# Editing a minibinder against a bacterial cysteine methyltransferase

The target is a bacterial cysteine methyltransferase.

Target sequence: METTEAHTLYDRIYAVVRQIPHRQVATYGQIAAIVGNCTARVVGFAMAAVPAGTDIPWHRVLNSQGKVSDRRGGDGSIRQRHRLEDEGVHFDPHGRVDFYSVGWDGTAEEGPSA

Starting binder: SIPKLNEFSVSMFRNNLEDVVDASQGGEEFPANELRLALFPFGLSEADVAEFKRLIDAVRAAPGSPQALRDAEAYVDELVARVERAQAQ

The two are predicted to dock like this:
């Protein structure tokens, strides 16, 4: 295995994730599809690997059901949900977001200097 | 180099490893290529991937075995503990 290959893949994942606007969300599978040659599982590990002190909005990446993780790591999913709620994202009583209202369409916003 | 991770990284890392264990109970093959790419930022090696694979294969071979599951879960705990120690610096 080549660490250079993994570094390049992670940089591509993070570049896509940075483009998710405030108050919008994307799924792991959507990110993987935009990146190409990548799987939802690799994106999941990449979100866990986001370096401290960066502005990569890992909290805006959810599973295909529109939920934060509901597995054994409850503390992390509670904090992810709270960050999204602080941005104004609402979760229904089943813990799901409404992708019609907050789903990212996969297109980059043009920056002020564009 | 091993980047300093954010405060939620350890719980998300554990969740992703547990997903691999859960999938193996359902008969899914070990995602070797995905994990080789996914684990390097956490300071883990090819040997660590190979050991996890061995334990996951044992779960797949005996899906009802409590021992196989306990062994795989104990290794997840070990990997998580290594990441925790590396981040405590």
């Amino acid at each position: 295995m080549e660490t250079t290959e993994a570094h390049t893949l992670y940089d591509r994942i993070y570049a896509v994730v940075r483009q998710i606007p405030h108050r919008q969300v994307a799924t792991y599978g959507q990110i993987a599809a935009i990146v190409g040659n990548c799987t939802a599982r690799v994106v999941g590990f990449a979100m866990a690997a986001v370096p401290a002190g960066t502005d990569i909005p890992w909290h805006r990446v959810l599973n295909s059901q529109g939920k934060v993780s509901d597995r054994r790591g409850g503390d992390g999913s509670i904090r992810q949900r709270h960050r999204l709620e602080d941005e104004g994202v609402h979760f229904d009583p089943h813990g799901r977001v409404d992708f019609y209202s907050v789903g990212w369409d996969g297109t980059a916003e043009e920056g002020p200097s564009a | 180099s091993i980047p300093k991770l954010n405060e939620f990284s350890v719980s998300m890392f554990r969740n992703n490893l547990e997903d691999v264990v859960d999938a193996s109970q359902g008969g899914e093959e070990f995602p070797a290529n995905e994990l080789r790419l996914a684990l390097f930022p956490f300071g883990l090696s090819e040997a660590d991937v190979a050991e996890f694979k061995r334990l996951i294969d044992a779960v797949r071979a005996a899906p009802g075995s409590p021992q196989a599951l306990r062994d795989a879960e104990a290794y997840v705990d070990e990997l998580v503990a290594r990441v925790e120690r590396a981040q405590a610096q």

All structures and binding effects here are computed, not measured.

1. M12W and F42M alter the starting binder, the first baseline. M12 in helix 1 touches target M47, A48 and W58, and loop residue F42 touches target A48 and A49. For predicted binding, the pair is very harmful. The mutant cannot be placed reliably, so contacts offer no explanation, though tryptophan may be too bulky here.

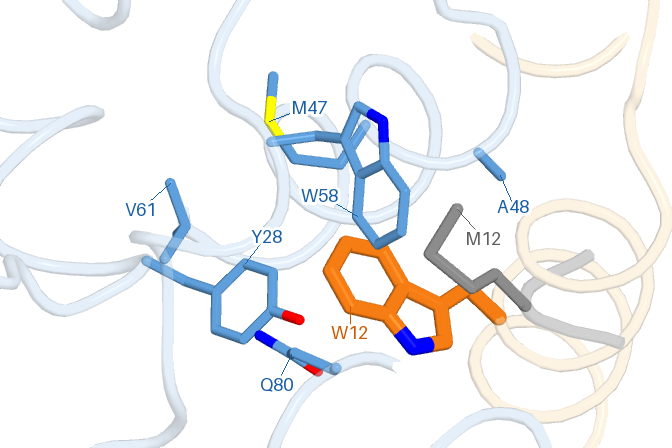
M12W near target M47, A48 and W58, with the old side chain gray, the new one orange and target residues blue. Here and below, any dashes link polar atoms that lie close in one sampled model; the text counts only contacts that most of the models share.

2. N15Y and D19S alter helix 1, and L37V helix 2. N15 grazes target S69, R71 and R72, D19 pairs with target R71, and L37 touches target E5 and A6. Per the model, these edits lower affinity. Y15 and S19 hydrogen-bond to target N63 and R41, respectively, but this may not repay the lost salt bridge and the shorter reach of V37.

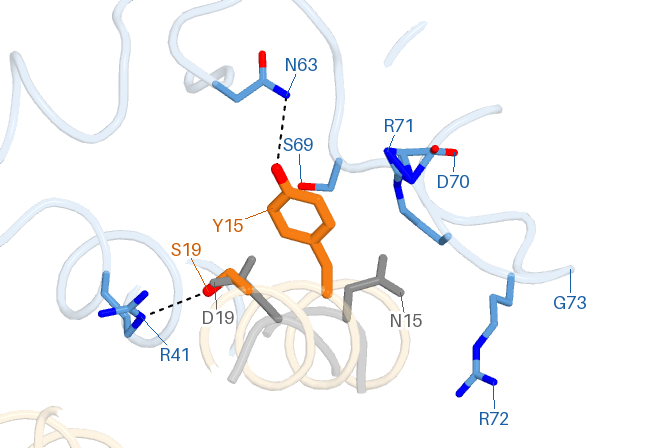
N15Y and D19S near target R41, N63, S69 and R71.

3. N15Y now accompanies L37K and P31W, which replaces a loop proline lying against target R41. The prediction is that binding is sharply down. No dependable complex emerges, and the edits cannot be judged separately.

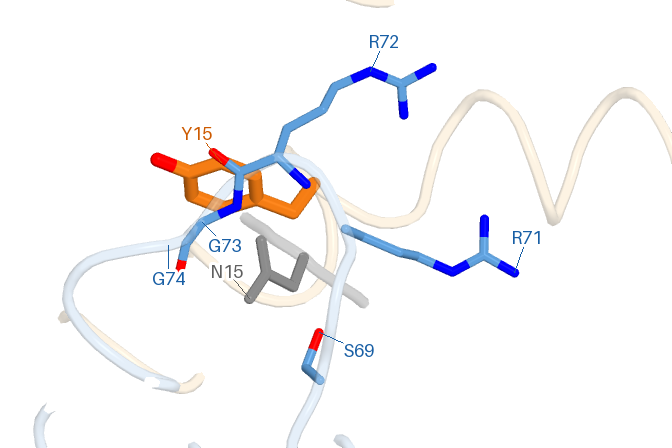
N15Y laid onto the baseline pose, near target S69, R71 and R72.

4. L5F replaces a loop leucine touching target A49, and M12L the methionine beside target M47, A48 and W58. The mutant is predicted to bind less readily. F5 only grazes target A48, while L12 meets target G44 and M47. Branched leucine may lack methionine's reach toward target W58.

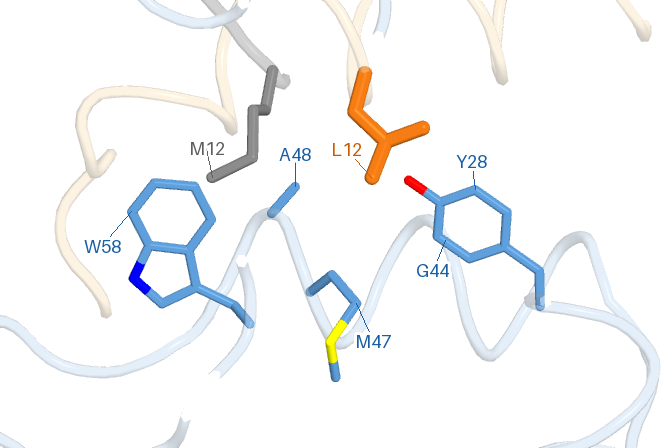
M12L near target G44, M47, A48 and W58.

5. N6W and P41W enlarge loop residues: N6 hydrogen-bonds to the target V50 backbone, and P41 touches target Y10 and A49. For modelled binding, the pair is very harmful. W41 adds contact with target A6 and H7, but W6 finds no stable partner, suggesting that the lost hydrogen bond matters.

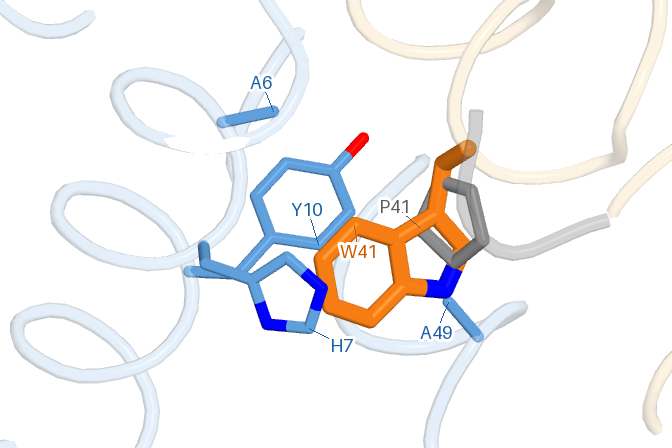
P41W near target A6, H7, Y10 and A49.

6. E7L, R36M and E46W remove charges. Loop residue E7 grazes target R79, while R36 in helix 2 touches target M1 and E46 in helix 3 skims it. Per the model, affinity falls steeply. None of the replacements holds a contact, but such peripheral losses hardly explain the drop.

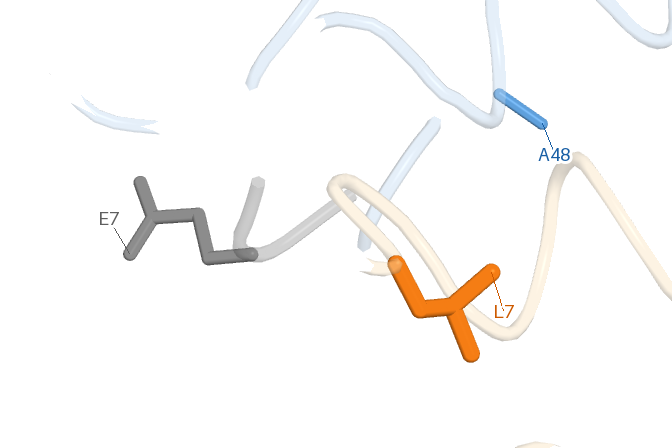
E7L near target A48, with the old binder laid onto the new pose.

7. N6V alone replaces the asparagine bonded to the target V50 backbone. The computed call is that binding is far down. V6 has no lasting contact, and binder K4 loses its backbone bond to target A52. A compact polar residue probably helps anchor this loop.

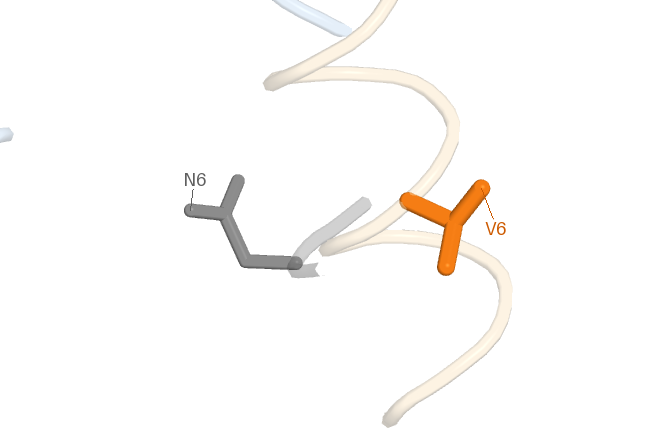
N6V, with the old binder laid onto the new pose.

8. N6H changes the same asparagine, and F30I a loop residue with no stable contact. The mutant is expected to bind more readily and becomes the baseline. H6 hydrogen-bonds to the backbones of target M47 and V50 and rests against target W58, while I30 grazes target R41. Histidine's small polar ring plausibly combines bonding with packing, although neither edit is tested alone.

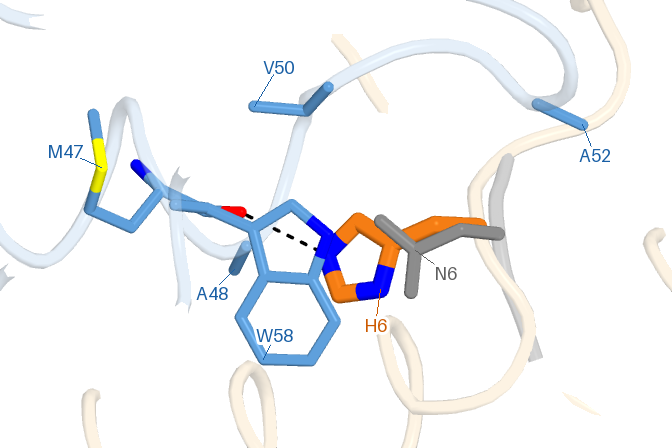
N6H near target M47, V50 and W58.

9. S9L enlarges a helix 1 serine that lightly touches target A48. For predicted binding, it is very harmful. The model finds no reliable placement, perhaps because leucine cannot fit so close to the target helix.

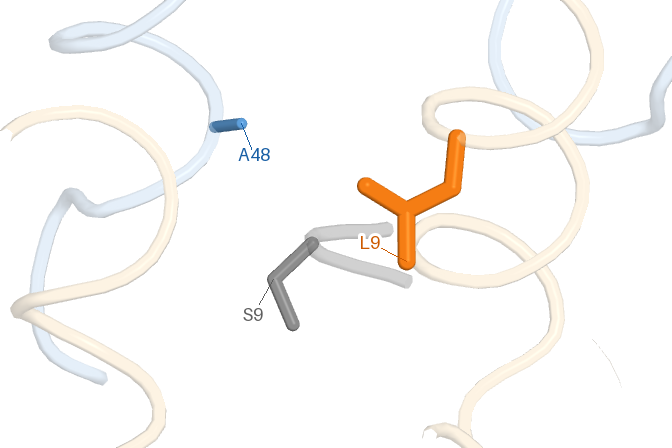
S9L laid onto the baseline pose, beside target A48.

10. D19M, E34H and A38T replace the residues pairing with target R71, pairing with target R41 and touching target F45, respectively. Per the model, they greatly lower affinity. M19 disengages, while in helix 2 H34 and T38 still touch target V42 and F45. The lost salt bridges are a likely cause.

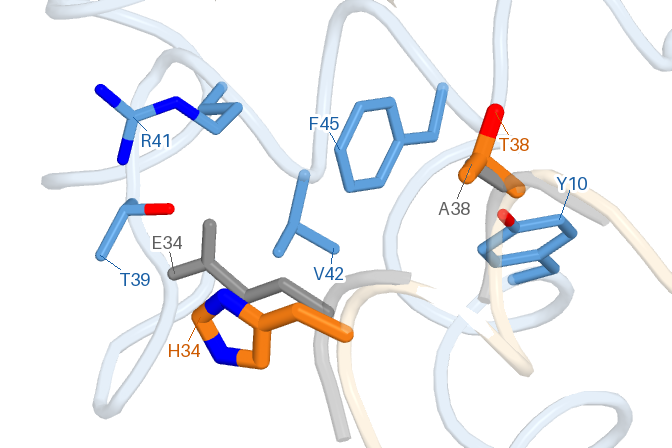
E34H and A38T near target R41, V42 and F45.

11. F13L, in helix 1, joins P41Y and F42V. The old residues lie along target A48 and A49, with P41 also at target Y10. Predicted binding is flat, so the baseline stays. L13 meets target F45 and Y41 hydrogen-bonds to target A6 and H7, but V42 scarcely reaches target A49. Gains and losses may cancel.

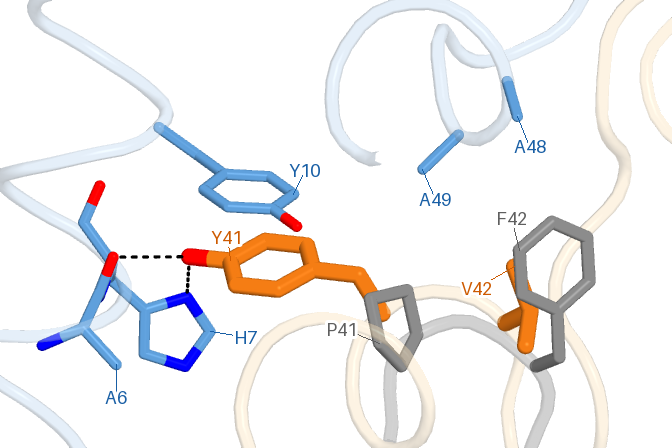
P41Y and F42V near target A6, H7, Y10 and A49.

12. F13Y and F42K alter residues beside target A48, and L37M a leucine touching target A6, L9 and V42. The mutant is predicted to bind much less readily. Y13 remains loosely engaged, M37 loses target V42, and K42 trades packing for a hydrogen bond to the target A48 backbone. A charge may suit this nonpolar patch poorly.

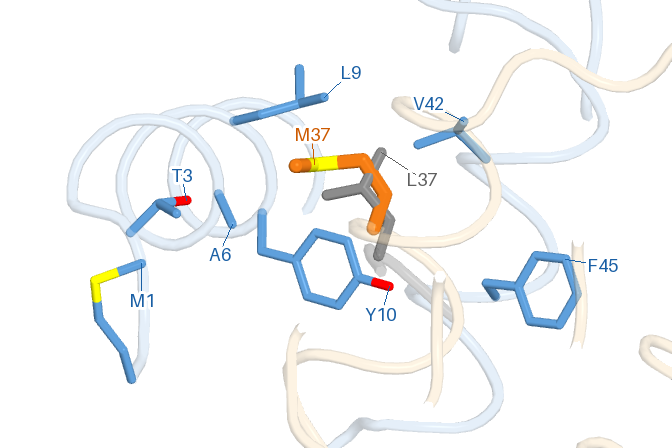
L37M near target A6, L9, Y10 and V42.

13. D22F replaces a helix 1 aspartate paired with target R71. For modelled binding, the edit is inconsequential, and it is not kept. F22 only brushes that arginine, which binder D19 may already satisfy.

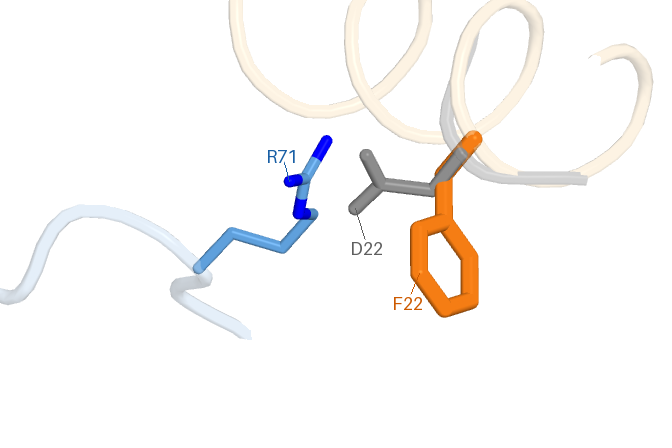
D22F beside target R71.

14. F8W enlarges a helix 1 ring lying against target W58, G76 and R79. Per the model, affinity is essentially unaltered, and the baseline stays. W8 also reaches target D75, but extra aromatic surface apparently adds little here.

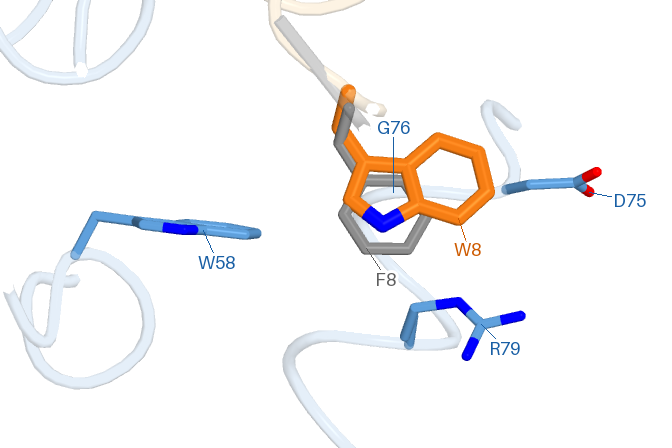
F8W near target W58, D75, G76 and R79.

15. K4R alters the loop residue bonded to target A52, and E73Q a helix 4 glutamate paired with target R72. The computed call is flat binding, and neither edit is kept. R4 preserves the bond, as expected of a backbone interaction. Q73 gives up the salt bridge, which seems dispensable.

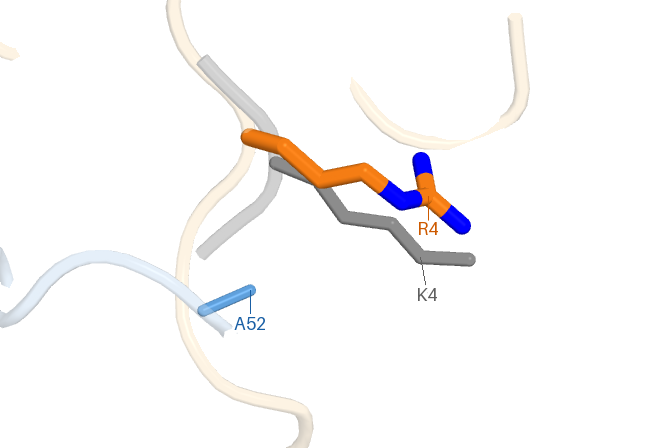
K4R beside target A52.

16. F8G removes the ring against target W58, G76 and R79, while D19Y and E73D alter the partners of target R71 and R72. The mutant is predicted to bind more readily and becomes the baseline. The new residues make little or no contact, but binder E7 now lies against target W58 and R79. Removing the ring may make room for it, though no edit can be credited alone.

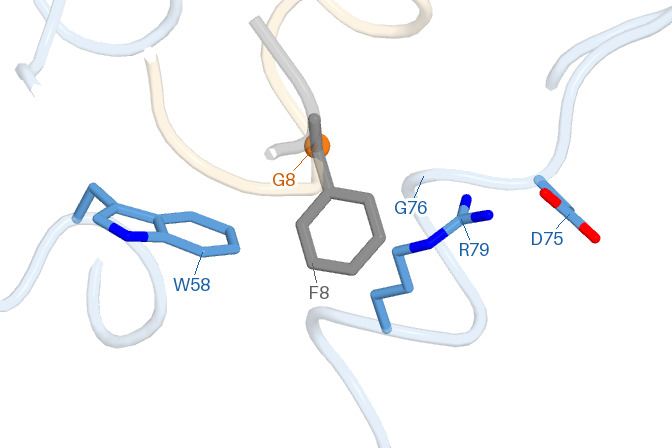
F8G near target W58, G76 and R79.

17. E7D, S9N and L37F come together. E7 touches target W58 and R79 and pairs with target R83, S9 grazes target A48, and L37 touches target A6, Y10 and V42. For predicted binding, the set is very harmful. D7 pairs with target R79 and R83 but leaves target W58, F37 adds target L9, and binder E18 loses its bridge to target R72. Shorter reach at position 7 or crowding at 9 may be responsible.

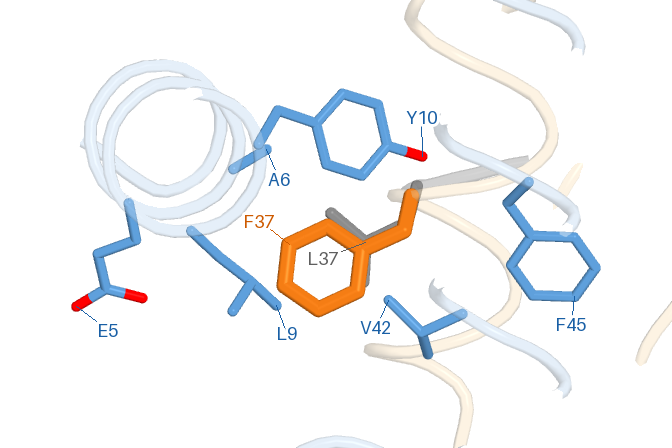
L37F near target A6, L9, Y10 and V42.

18. F13W enlarges the helix 1 ring that skims target A48. Per the model, it lowers affinity. W13 presses against that alanine, but binder L37 and P41 lose packing against target Y10 and A49, respectively. The larger ring may displace its neighbours.

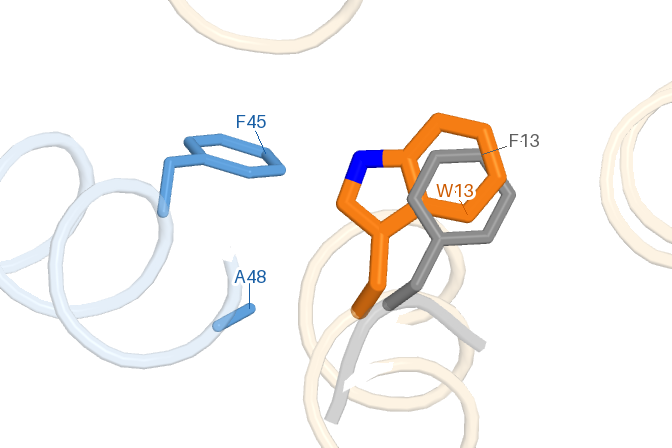
F13W near target F45 and A48.

19. Y19D returns aspartate to helix 1, where tyrosine only brushes target S69. Predicted binding is up, and the edit is kept. D19 again pairs with target R71, while binder F13 and L17 settle against target F45. Charge pairing probably explains the gain, suggesting that mutant 16 improves despite D19Y.

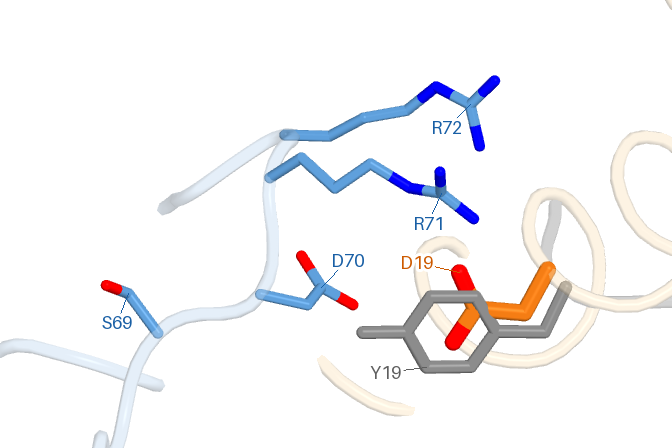
Y19D near target S69, R71 and R72.

Mutant 19 is the best design overall. It carries N6H, F8G, F30I and E73D, and its predicted binding is far better than that of the start.

Final binder: SIPKLHEGSVSMFRNNLEDVVDASQGGEEIPANELRLALFPFGLSEADVAEFKRLIDAVRAAPGSPQALRDADAYVDELVARVERAQAQ

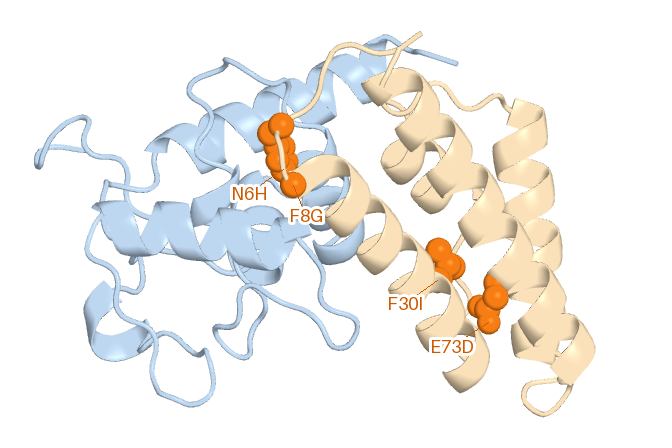
The final complex, with the target pale blue, the binder pale orange and side chains that differ from the start as orange spheres.

The predictions favor a nonpolar core, with binder M12, F13, L17, V20, A38, L39 and F42 covering target F45, M47, A48 and A49, and binder L37 and F40 meeting the helix around target A6. They also favor compact polar residues, binder H6 and S9, that hydrogen-bond to the target backbone. Acidic residues suit the surrounding arginines, most clearly binder D19 at target R71, and probably binder E34 and E7 at target R41 and R83. Binder position 8 needs no ring, and the salt bridges from positions 22 and 73 appear optional.

The predictions disfavor hydrophobic replacements at binder positions 6 and 9, tryptophan at 13 and loss of the acid at 19. Replacing binder M12 or placing a charge at position 42 also looks risky, though that evidence comes only from combined edits.